Client: My target has just one histidine, and it lies in the site I want to cover. The protein is an HPt domain-containing protein from Marinilabiliales bacterium, and the binder is an 87-residue minibinder.

Target sequence: MDRQTKIVDLTYLKSMSEGNDELIKEMIDIFKKQIPEFLTEMNSFYEQGKFESLGALAHKAKSSVYIMGMSDLAAKLKDFELLAKKGEKQETYPNYIKEFEKSCAAAIDELDQLFS

Starting binder: RDRDRDRDRDRDRERRLELLQDLLTPLFRAALRGDPEFESLDDPEAVIAWVEEAAGDELDEEEKEDYRDDVEHRKELLAELKAKRAQ

Folding the sequences together gives this model.
């Protein structure tokens, strides 16, 4: 079966690196490092009730996943950013963070298979 | 008011975001190589003005704020890449 469930699209990374595999791998390494930092800070801001900061962090995470071609997750992070900056629907924030974690873990698995 | 208007606005916004990402790519490449154009990325307002000129359209205040954050994120990525290569 040639059809794949694709989470990551390397189009932007390849364009930014002019197809240089070493630069692509370096940018992927930076992305992998950022994810646990994002998660730690998102949970911390949520626990502290710092929702405006949480929204700003969601925006930053959106920019990172957008470079990886994760447009569905980027759209969800945009929704999260807007809600958090207004302090609205706070009960949904843990689910947004969980979805971010889950999608990024799947993306890392996909990247590991491509560059193993 | 109009649902068709809302759908057209959402589609235009998505295309606009793609265009803005494409316009940052050559600036990012130049900065990564240490090209003189790197200094223009150090000033987000100069980058926004350059992007508005290239796009032929002005960004509203919300878009400018988002784009400043995107420019800053690109600068942080560059700094991390340079730090990895210095080790």
């Amino acid at each position: 079966m040639d059809r794949q469930t694709k989470i990551v699209d390397l189009t932007y990374l390849k364009s930014m690196s002019e197809g240089n595999d070493e630069l692509i791998k370096e940018m992927i390494d930076i992305f992998k490092k950022q994810i646990p930092e994002f998660l730690t800070e998102m949970n911390s801001f949520y626990e502290q009730g710092k929702f405006e900061s949480l929204g700003a962090l969601a925006h930053k995470a959106k920019s990172s996943v957008y470079i990886m071609g994760m447009s569905d997750l980027a759209a969800k992070l945009k929704d999260f950013e807007l809600l958090a900056k207004k302090g609205e629907k706070q009960e949904t924030y843990p689910n947004y963070i969980k979805e971010f974690e889950k999608s990024c873990a799947a993306a890392i698995d996909e990247l590991d298979q491509l560059f193993s | 008011r109009d649902r068709d208007r809302d759908r057209d606005r959402d589609r235009d916004r998505e295309r606009r975001l793609e265009l803005l990402q494409d316009l940052l790519t050559p600036l990012f490449r130049a900065a990564l190589r240490g090209d003189p154009e790197f200094e223009s990325l150090d000033d987000p307002e100069a980058v926004i003005a350059w992007v508005e000129e290239a796009a032929g359209d002005e960004l509203d205040e919300e878009e400018k704020e988002d784009y400043r954050d995107d420019v800053e994120h690109r600068k942080e990525l560059l700094a991390e890449l340079k730090a990895k290569r210095a080790q």

Consultant: That histidine is H59, in a mostly helical site. The binder's first helix lies against target M16, E18, L23 and M27, while its third runs from H59 past I67 to I30 and E26. The structures and binding effects I describe are all model predictions, not experimental findings.

Client: Taking the starting binder as the parent sequence, what does R74S/K84N do?

Consultant: It is predicted to impair binding. In the third helix, R74 grazes target M16 and I67, and K84 rests on I30. Shorter side chains may not reach these hydrophobic neighbors, but the mutant has no reliable pose, and neither swap can be singled out.

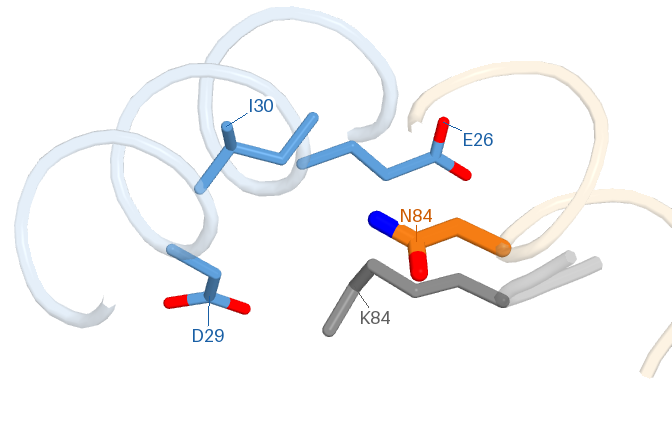
Binder K84N near target E26, D29 and I30, with the old side chain gray, the new one orange and target residues blue. Dashes in these pictures mark polar contacts in a single prediction; some don't hold up in repeat predictions, and the text doesn't count them.

Client: And E18D/R33A, in the binder's first helix?

Consultant: Predicted affinity is lower. Neither residue has a steady target contact in the parent sequence, and the mutant's placement is uncertain, so contacts do not explain this.

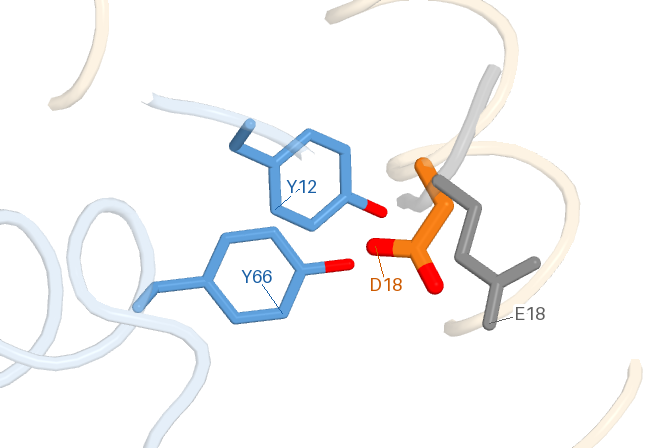
Binder E18D, overlaid on the earlier pose, with target Y12 and Y66.

Client: What about D66E/R85P?

Consultant: The pair is predicted to destabilize the complex. Binder D66 only brushes target K78, but R85 lies against target E26 and forms a salt bridge with it. Proline removes that charge and tends to disrupt helices, a plausible cause, though there is no dependable pose to inspect.

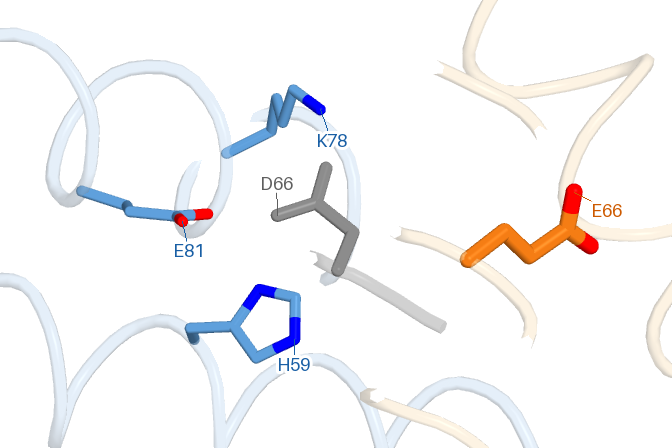
Binder D66E, overlaid on the earlier pose, with target H59, K78 and E81.

Client: How does R85N fare alone?

Consultant: It is predicted to impair binding too, again without a trustworthy pose. Asparagine is short and neutral, so it cannot keep the salt bridge to target E26. Both replacements suggest that arginine's reach and charge matter here.

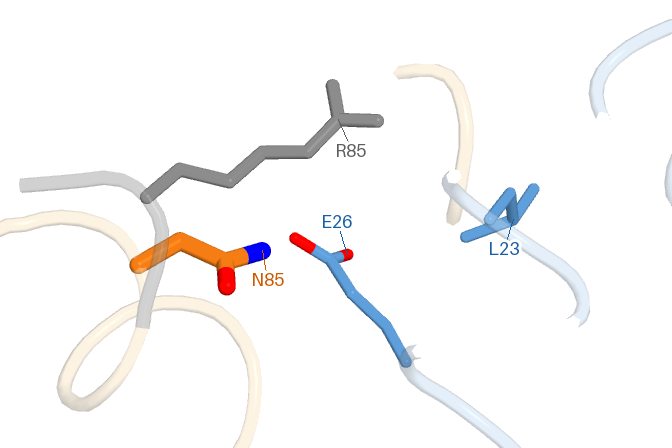
Binder R85N with target L23 and E26.

Client: What happens with D69Q/H73F?

Consultant: Predicted affinity is higher, and this becomes the parent sequence. In the third helix, Q69 sits on target H59 as the aspartate did. F73 gives up the histidine's hydrogen bond to target S64, keeps the packing on S63, S64 and I67, and adds K60. A nonpolar ring may suit that surface of small serines, isoleucine and lysine stem. Binder D70 also gains a hydrogen bond to H59, while T25 and the backbone of Q21 gain them to target Y12. The two swaps share the credit.

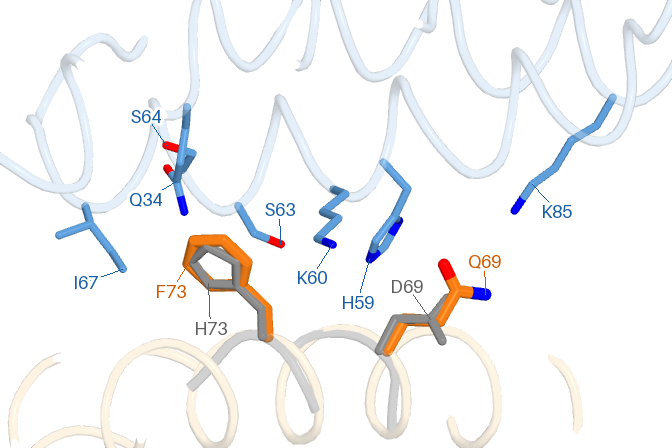
Binder D69Q/H73F with target H59, K60, S63, S64 and I67.

Client: And T25A, in the first helix?

Consultant: This swap is predicted to stabilize the complex and is kept. Threonine hydrogen-bonds to target Y12 and touches M16; alanine loses the bond but nestles against both. Its small size and liking for helices may let the surfaces fit more closely. Binder Q21 now packs on Y12, Q69 hydrogen-bonds to H59, and R29 trades a hydrogen bond to target S15 for a salt bridge with target E18. Binder K84 leaves I30.

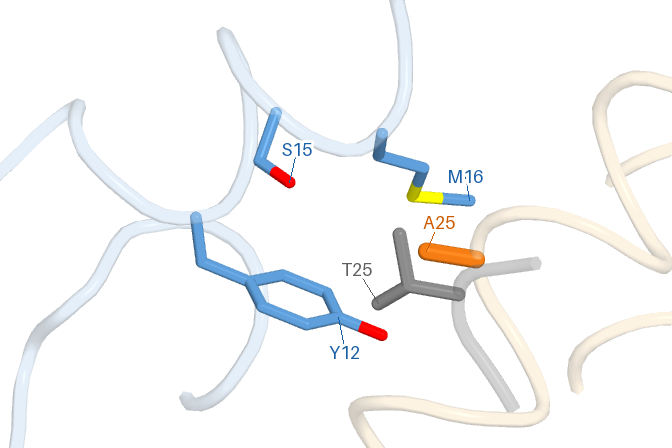
Binder T25A with target Y12, S15 and M16.

Client: What does R1H/Q21H give?

Consultant: Higher predicted affinity, so both swaps carry forward. Position 1, in a loop, makes no lasting contact either way. H21 retains the glutamine's backbone hydrogen bond to target Y12 and its packing on Y12 and Y66, and adds a hydrogen bond to Y66. A small polar ring suits tyrosines, making this the likelier contributor, though it is not isolated. Binder D66 also picks up hydrogen bonds to H59 and a salt bridge with target K62.

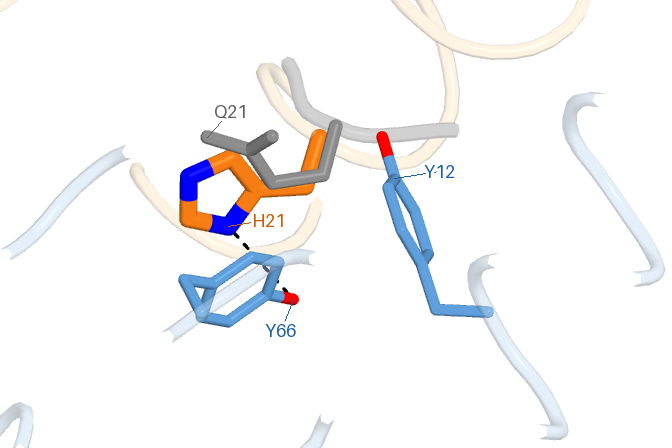
Binder Q21H with target Y12 and Y66.

Client: How about A54R/L81V?

Consultant: That mutant is predicted to impair binding. Position 54, in the second helix, stays clear of the target. Binder L81 covers target L23, E26 and I30, whereas the shorter valine reaches only L23. Binder D70 also loses its bond to H59, F73 leaves I67, and R74 leaves M16. Thinner packing may be responsible, but either swap could be behind it.

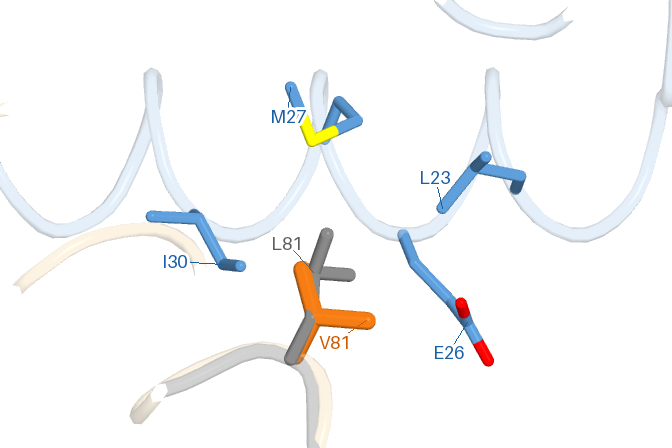
Binder L81V with target L23, E26, M27 and I30.

Client: And L24P/Q69M?

Consultant: Predicted affinity is far lower, with no credible pose. Binder L24 only skims target Y12, but proline there could kink the first helix, which carries the neighboring contacts. Methionine also removes Q69's polar amide beside target H59. I suspect the proline, without being able to separate the two.

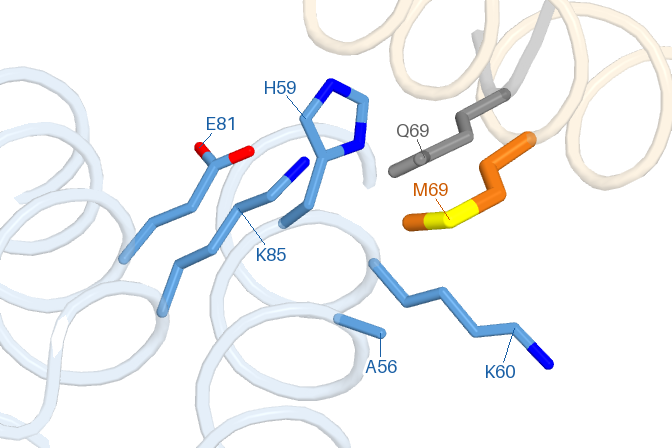
Binder Q69M with target H59, K60, E81 and K85.

Client: What comes of P26E/R74Y?

Consultant: They are predicted to improve binding and enter the parent sequence. Position 26 has no steady contact before or after, though removing proline may steady the first helix. Binder R74 by now hydrogen-bonds to target Y12 and packs on Y12, M16 and I67. Tyrosine does the same, with an uncharged ring that may suit this hydrophobic patch better. Around it, binder R29 exchanges its salt bridge with target E18 for a bond to S15, F73 shifts from I67 to Q34, and A25 leaves M16. Either swap could supply the gain.

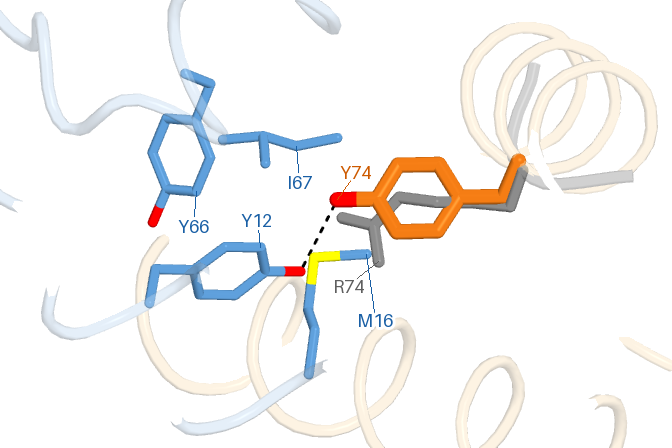
Binder R74Y with target Y12, M16, Y66 and I67.

Client: What about H21W/D66Y?

Consultant: Together they are predicted to destabilize the complex. W21 packs on target S63, Y66 and I67 but loses the histidine's hydrogen bonds to Y12 and Y66. At binder position 66, tyrosine rests on target H59 and E81. It relieves the aspartate's closeness to negative E81, but forfeits a salt bridge to K78 and a backbone bond to H59. Binder F73 returns from Q34 to I67, which Y74 leaves. The extra bulk apparently does not repay the lost polar contacts.

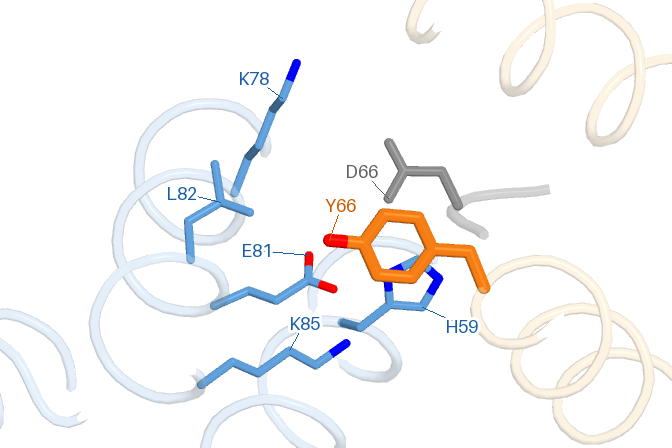
Binder D66Y with target H59, K78 and E81.

Client: And E80M/L81K?

Consultant: These are predicted to impair binding severely, leaving no reliable pose. Binder E80 lies on target I30 and pairs with K33, while L81 sits against L23, M27 and I30. Methionine cannot make that salt bridge, and lysine would bring a charge into a hydrophobic patch. Both could hurt.

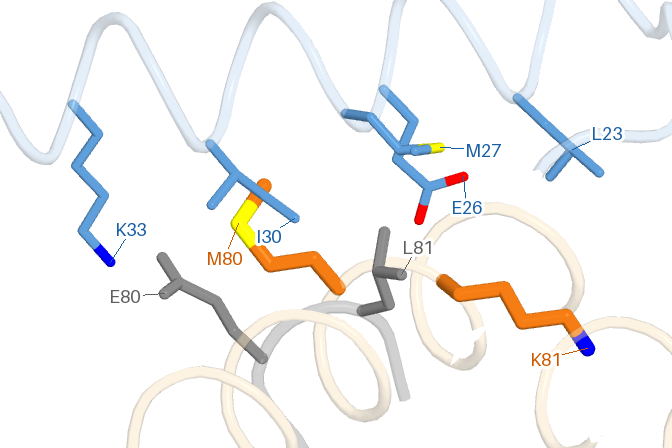
Binder E80M/L81K with target L23, M27, I30 and K33.

Client: How does L32M/L81V do?

Consultant: Predicted affinity rises, and the pair is kept. In the first helix, L32 only grazes target M16 and L23, whereas flexible methionine settles onto L23. V81 also holds L23, giving up M27 and I30. Binder A25 regains M16, and F73 moves from Q34 to I67. Since L81V also appears in a mutant with lower predicted affinity, its effect may depend on its surroundings, or M32 may outweigh it.

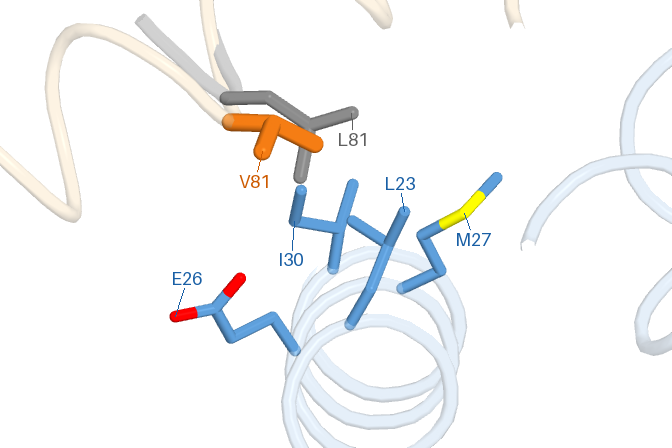
Binder L81V with target L23, E26, M27 and I30.

Client: What does D22E/E58P change?

Consultant: Predicted affinity is about the same, so the parent sequence stays. Neither binder position engages the target before or after. Position 22 keeps its charge, and 58 is in a loop, where proline is often easier to accommodate.

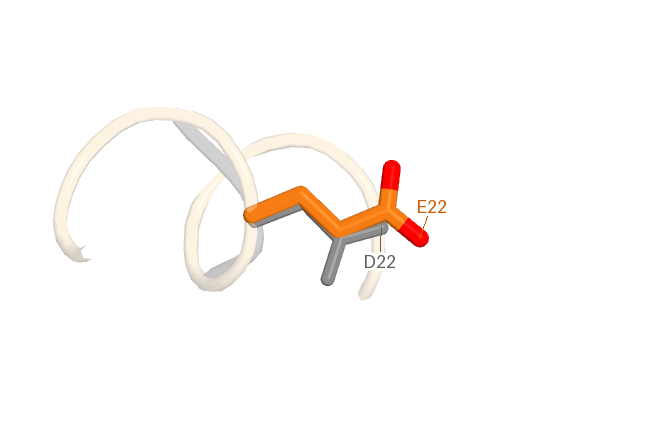
Binder D22E, with no target residue near enough to draw.

Client: And D66S/K84R?

Consultant: They leave predicted binding essentially unchanged and are not adopted. S66 keeps the backbone bond to target H59 but drops the packing on it, along with both the attraction to K78 and the repulsion from E81. R84 keeps the lysine's salt bridge to target D29 and shifts from E26 to I30, close to positive K33. Gains and losses may cancel.

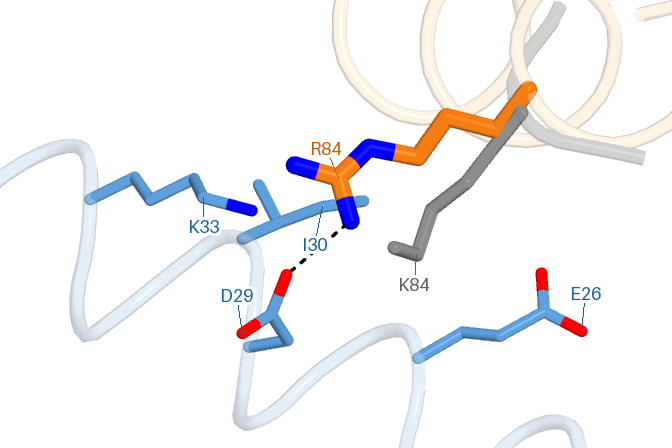
Binder K84R with target E26, D29, I30 and K33.

Client: What about Q69K?

Consultant: The complex is predicted to be about as stable, and glutamine stays. Lysine also packs on target H59, although it approaches positive target K85, and binder K84 loses its salt bridge to D29. This position seems to tolerate either long polar side chain.

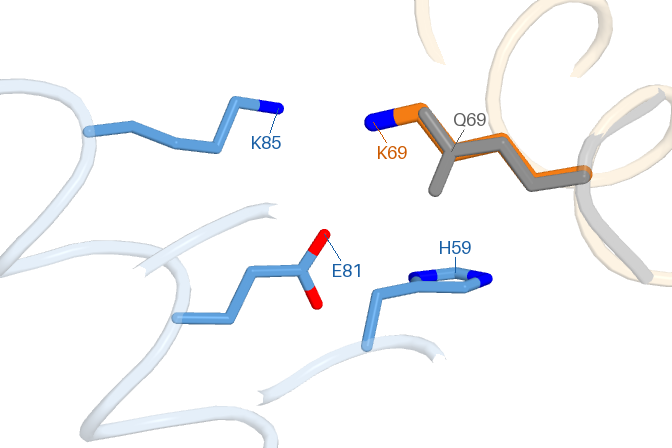
Binder Q69K with target H59, E81 and K85.

Client: Which design is best overall?

Consultant: The one combining R1H/Q21H/T25A/P26E/L32M/D69Q/H73F/R74Y/L81V. Its predicted affinity is far higher than the starting binder's, and its interface is confidently modelled.

Final binder: HDRDRDRDRDRDRERRLELLHDLLAELFRAAMRGDPEFESLDDPEAVIAWVEEAAGDELDEEEKEDYRQDVEFYKELLAEVKAKRAQ

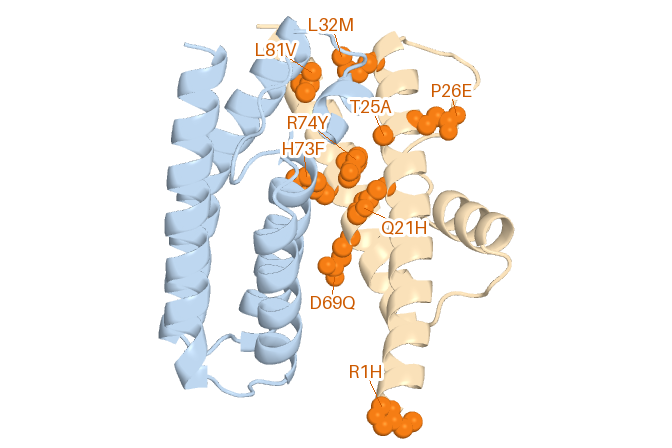
The final complex, with the target pale blue, the binder pale orange and side chains that differ from the start as orange spheres.

Client: So what does this target want from a binder?

Consultant: The predictions favor a hydrophobic center with polar edges. On the binder's first helix, that means histidine at 21 against target Y12 and Y66, small alanine at 25, and nonpolar F28 and M32 over target M16, M27 and L23. On the third, they favor aromatic rings at 73 and 74 around target I67, and aliphatic side chains at 77 and 81 facing M27, I30 and L23.

At the edges, they favor polar residues at binder 66, 69 and 70 around target H59, glutamate at 76 opposite K60, and positive side chains at 84 and 85 opposite D29 and E26.

They argue against shortening and neutralizing R85. More tentatively, because these swaps come in pairs, they argue against proline in the contacting helices, a charge at 81, and bulky rings that displace the polar contacts at 21 and 66.